The starting design is an antibody Fv, a pair of heavy-chain and light-chain variable domains, which the model cannot place on its target with confidence. That target is a NUDIX hydrolase from Bacillus.

Target sequence: MAMLYKKKVYAYITREKEGVMQLLVFTHRDVPKERIQIPGGIVRPEESLEAAILRKVMEETGLRHLYIERFIDDYIIYVKERQEYEKHHFFHMSLLTKVRDTWEHIVTKENQSATFCYEWVDIERGPALTGKQGEFIYRLLEGMYVK

Starting design: VH: QVQLVQSGAEVKKPGSSVKVSCKASGYSINEHPMHWVRQAPGQGLEWIGYIFSALGSAEYNQKFKDKATITADESTNTAYMELSSLRSEDTAVYYCARFESKKMYWGQGTLVTVSS VL: DIQMTQSPSTLSASVGDRVTITCSASSSEDAVHWYQQKPGKAPKLLIYTTDKLASGVPARFSGSGSGTEFTLTISSLQPDDFATYYCHQLGDKTSTFGQGTKVEVK

All structures and binding effects here are predictions, and experiments might disagree. Numbering runs sequentially along each chain, without an antibody scheme. Each trial mutates the best design so far, called the template.

## Trial 1: light-chain 92

Q: Is light-chain D92E, in CDR-L3, a gain, a loss or neutral for binding?

A: A predicted gain, and it becomes the template. A definite pose appears, with Glu92 against target Leu63 and Thr97, hydrogen bonding to His65, Thr97 and the backbone of Arg64 and His65. The charge is unchanged, so the extra methylene probably supplies the needed reach.

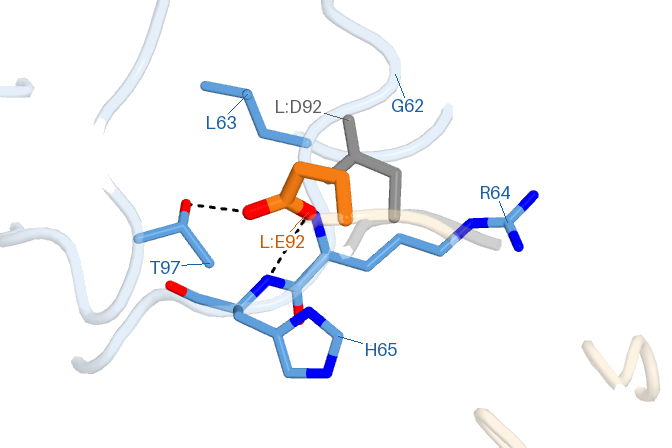
Light-chain D92E near target Leu63, Arg64, His65 and Thr97, with the old side chain gray, the new one orange and target residues blue. Dashes in these pictures mark polar contacts in a single prediction; a bond that most other predictions lack is treated as absent in the text.

## Trial 2: CDR-H2 and CDR-L3

Q: Does heavy-chain Y50G/F52T/A54G with light-chain L90V improve the fit?

A: No, predicted binding worsens greatly, and the pose becomes uncertain. In the template, Tyr50 hydrogen bonds to target Arg64 and lies against His65, Phe52 covers Leu54 and Met58, and Leu90 meets His65 and Thr97. Ala54 has no steady partner. Shrinking all four may remove too much surface, though none can be blamed individually.

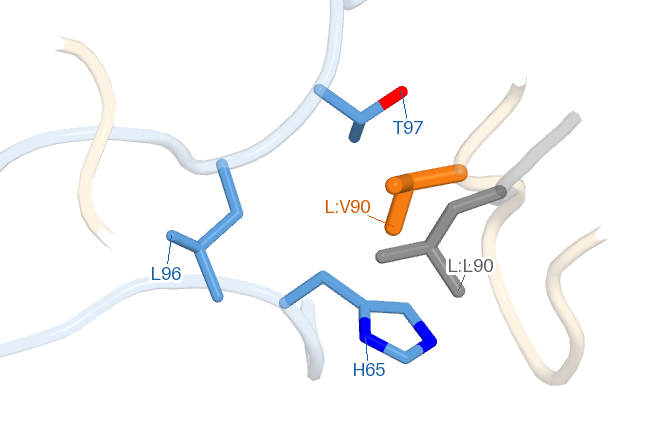
Light-chain L90V beside target His65, Leu96 and Thr97.

## Trial 3: heavy-chain 59

Q: Is heavy-chain E59F, in CDR-H2, a tighter or looser binder than the template?

A: Far looser, by prediction, with no reliable placement. Glu59 forms a salt bridge with target Arg64. Phenylalanine cannot, and its bulky ring may also fit poorly here.

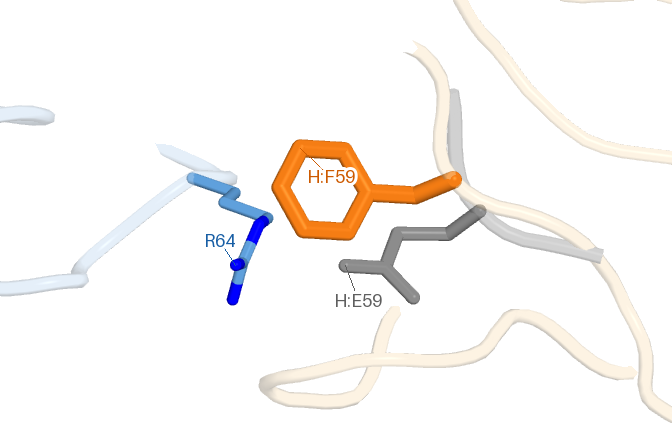
Heavy-chain E59F beside target Arg64.

## Trial 4: heavy-chain 100

Q: How would you rate heavy-chain E100Q, in CDR-H3?

A: Beneficial in the model, and it is carried forward. Glu100 only grazes target Leu96, whereas Gln100 hydrogen bonds to the backbone of Leu66. An amide can donate a hydrogen bond and is easier to bury than a carboxylate, which plausibly outweighs light-chain Ala31 leaving target Thr97.

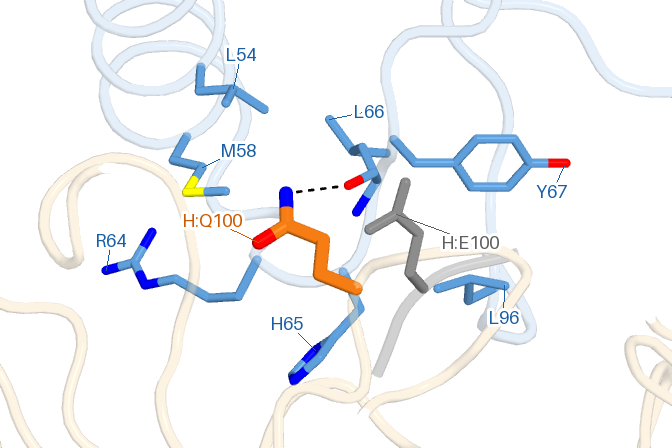
Heavy-chain E100Q near target Leu66, Tyr67 and Leu96, with the old binder laid onto the new pose.

## Trial 5: heavy-chain 31

Q: Gain, loss or neutral for heavy-chain E31Q, in CDR-H1?

A: A predicted loss, so the template stands. Glu31 rests against target Ala51, while Gln31 merely brushes Ala51 and Met58. Light-chain Glu92 also loses its packing with target His65, suggesting a slightly poorer seating in this background.

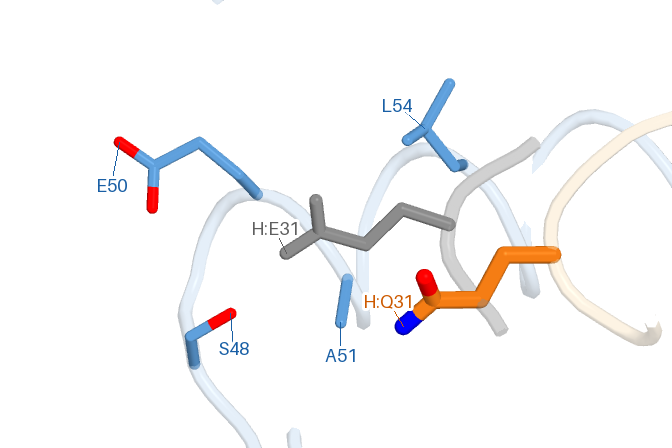
Heavy-chain E31Q near target Ser48, Glu50, Ala51 and Leu54.

## Trial 6: light-chain 33

Q: Does light-chain H33W, in CDR-L1, make the surfaces more complementary?

A: No, modelled binding is much worse, and no dependable pose remains. His33 both touches target Leu96 and hydrogen bonds to its backbone. Tryptophan is probably too large to preserve that arrangement.

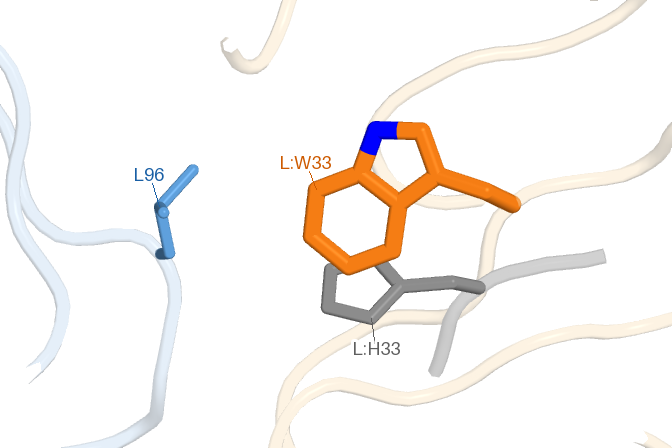
Light-chain H33W beside target Leu96.

## Trial 7: CDR-H1, CDR-H3 and CDR-L1

Q: Tighter or looser with heavy-chain P33I/S101P and light-chain E29D/A31Y?

A: Predicted to be tighter, and all four enter the template. Pro101 settles against target Tyr67 and Leu96, which serine only skimmed. Tyr31 spreads over Leu96, Thr97 and Lys98, where alanine had no steady contact. Ile33 keeps proline's contact with Arg64, and light-chain 29 stays marginal near Lys98.

Elsewhere, heavy-chain His35 lets go of target His65, and heavy-chain Glu31 gains a hydrogen bond to Ser48 but approaches the like-charged Glu50. Added nonpolar contact may explain the gain, but the credit belongs to the group.

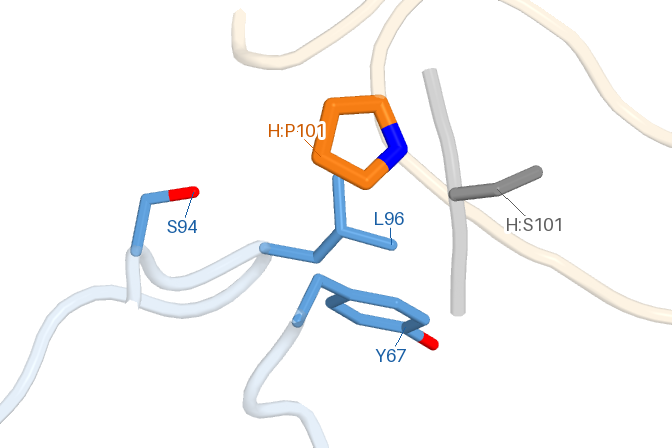
Heavy-chain S101P near target Tyr67, Ser94 and Leu96, with the old binder laid onto the new pose.

## Trial 8: heavy-chain 55

Q: What is your rating of heavy-chain L55I, in CDR-H2?

A: Highly beneficial, the model says, and it is kept. Both isomers contact target Arg55 and Met58, though isoleucine gives up Glu59. Nearby, heavy-chain Ala54 now meets target Ala51 and Leu54, and Phe52 reaches Arg64. Branching closer to the backbone may seat the whole loop better against the helix.

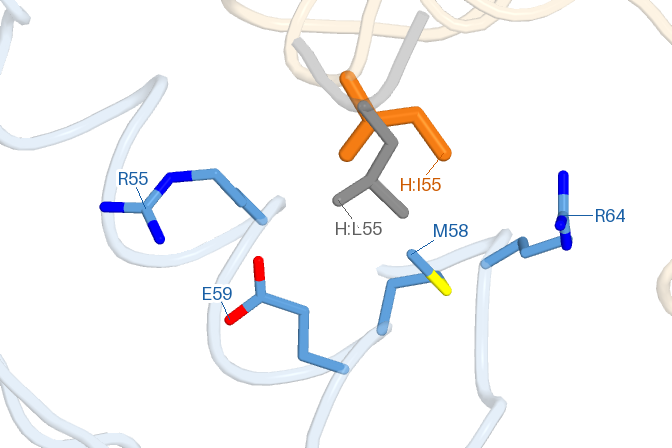
Heavy-chain L55I beside target Arg55, Met58, Glu59 and Arg64.

## Trial 9: CDR-H2 and CDR-L3

Q: Is heavy-chain F52V/A54V with light-chain K93Y a gain, a loss or neutral?

A: About neutral in prediction, so the template stays. Val52 retains target Met58 but loses Leu54 and Arg64, and Val54 trades Leu54 for Arg55. Tyr93 removes a positive charge near Arg64 and hydrogen bonds to the Gly62 backbone. However, heavy-chain Tyr50 and Glu59 lose their polar bonds to Arg64, so the changes may cancel.

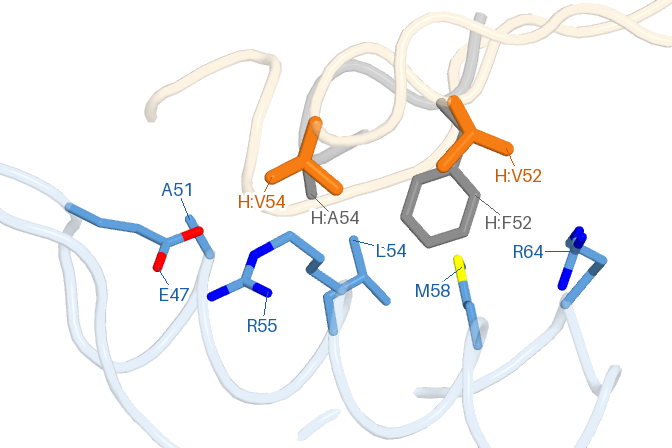
Heavy-chain F52V/A54V near target Ala51, Leu54, Arg55, Met58 and Arg64.

## Trial 10: heavy-chain 99

Q: Does heavy-chain F99Y, in CDR-H3, improve the interface?

A: No, computed binding worsens. Phe99 has slight contact with target Leu96, and Tyr99 finds no steady partner. The hydroxyl may nudge its neighbours, since heavy-chain Gln100 loses target Tyr67 and light-chain Glu92 loses Leu63.

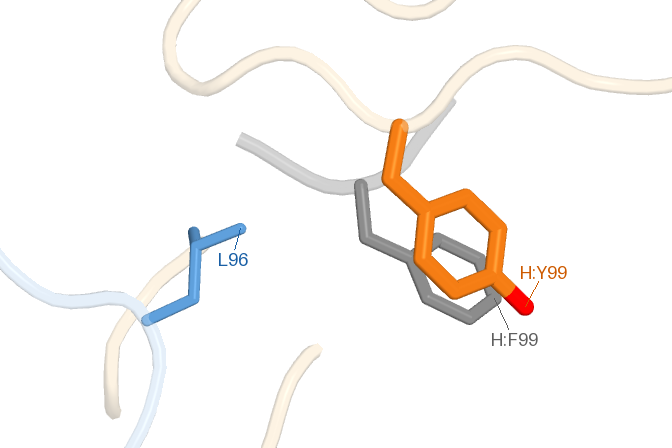
Heavy-chain F99Y beside target Leu96.

## Trial 11: CDR-H3, CDR-L1 and CDR-L3

Q: Is heavy-chain M104I with light-chain Y31E/L90N tighter or looser?

A: Much looser, as predicted by a model that can no longer settle on a pose. In the template, Met104 skims target Leu96, Tyr31 covers Leu96 through Lys98, and Leu90 contacts His65, Leu96 and Thr97. More polar replacements may suit the Leu96 patch poorly, but the three effects are not separated.

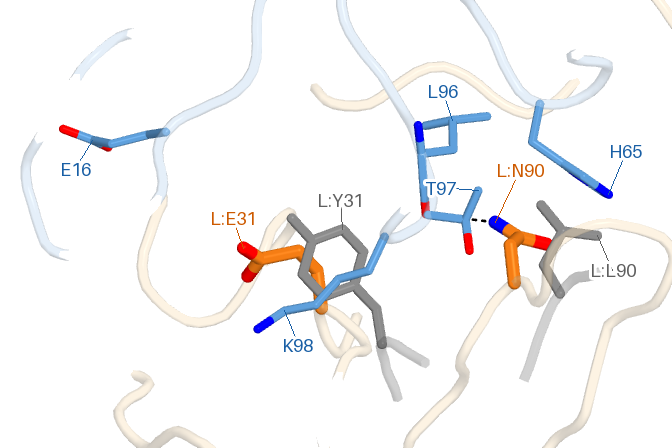
Light-chain Y31E/L90N near target His65, Leu96, Thr97 and Lys98.

## Trial 12: light-chain 31

Q: How does light-chain Y31D rate on its own?

A: Most likely neutral, by prediction, and it is not adopted. Asp31 keeps only target Lys98, and light-chain His33 and Thr49 lose their packing with Leu96. The contacts do not explain this tolerance. The ring appears dispensable, and acidity here seems unlikely to account for trial 11 by itself.

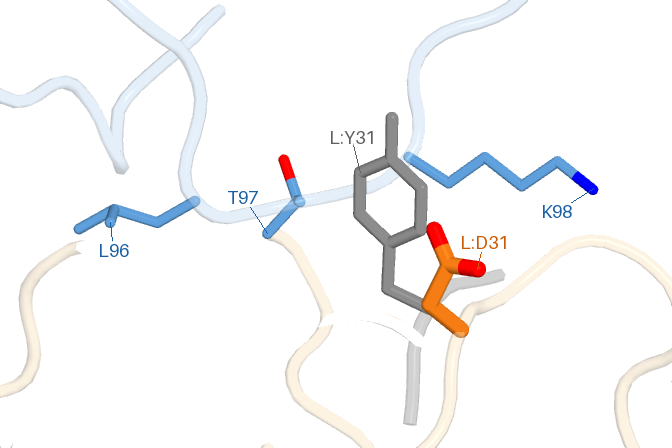
Light-chain Y31D beside target Leu96, Thr97 and Lys98.

## Trial 13: CDR-H1 and CDR-H2

Q: Gain, loss or neutral for heavy-chain E31Q/F52A/A54V?

A: A predicted gain, and all three join the template. Gln31 touches target Glu50 without charge repulsion. Ala52 keeps only Met58, while Val54 spans Ala51, Leu54 and Arg55. Heavy-chain Tyr50 swaps its hydrogen bond to Arg64 for packing, and heavy-chain Glu59 loses its salt bridge, so that bridge is not essential here.

E31Q alone fared worse in trial 5, before position 31 lay against Glu50. The new setting may favor it, or its companions may compensate.

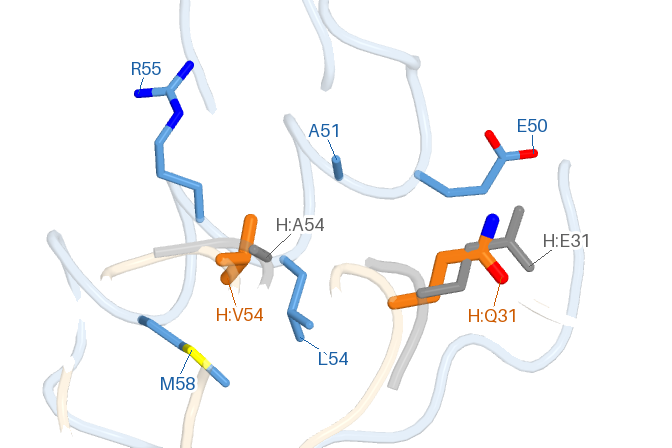
Heavy-chain E31Q/A54V near target Glu50, Ala51, Leu54, Arg55 and Met58.

## Trial 14: heavy-chain 33

Q: Does restoring proline with heavy-chain I33P improve complementarity?

A: No, predicted binding weakens. Ile33 contacts target Arg64 and His65, whereas proline reaches only Arg64. Despite new contacts nearby, heavy-chain Gln31, Ala52 and Val54 lose target Glu50, Met58 and Ala51, respectively. Isoleucine seems to help position both loops.

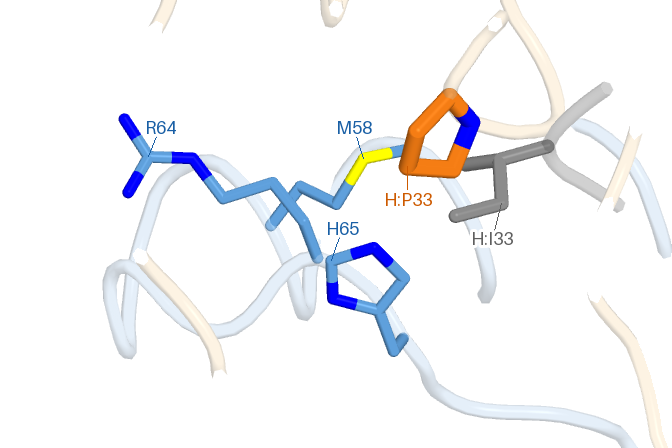
Heavy-chain I33P beside target Met58, Arg64 and His65.

## What the target wants

The best design comes from trial 13, with a confident interface and far better predicted binding than the start.

Final design: VH: QVQLVQSGAEVKKPGSSVKVSCKASGYSINQHIMHWVRQAPGQGLEWIGYIASVIGSAEYNQKFKDKATITADESTNTAYMELSSLRSEDTAVYYCARFQPKKMYWGQGTLVTVSS VL: DIQMTQSPSTLSASVGDRVTITCSASSSDDYVHWYQQKPGKAPKLLIYTTDKLASGVPARFSGSGSGTEFTLTISSLQPDDFATYYCHQLGEKTSTFGQGTKVEVK

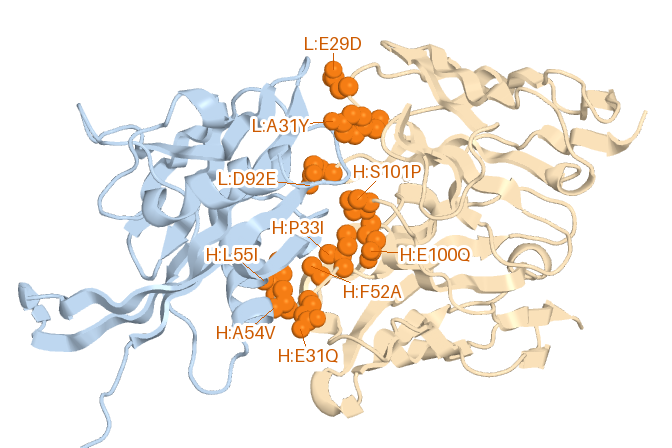
The final complex, with the target pale blue, the binder pale orange and side chains that differ from the start as orange spheres.

The predictions favor glutamate at light-chain 92, long enough to hydrogen bond with target Arg64, His65 and Thr97. Against the helix from Glu50 to Met58, they favor compact, branched side chains, above all heavy-chain Ile55, with Val54, Ala52 and Gln31 supported only as a set. Heavy-chain Ile33 and Tyr50 cover target Arg64 and His65. Around target Tyr67 and Leu96, the preferred surface is mostly uncharged: heavy-chain Gln100 and Pro101, with light-chain His33 and Leu90. Light-chain 31 accepts tyrosine or aspartate.

The predictions disfavor tryptophan at light-chain 33 and, in the heavy chain, phenylalanine at 59, tyrosine at 99 and proline at 33. They also warn against shrinking several contact residues together, or making several around target Leu96 more polar at once.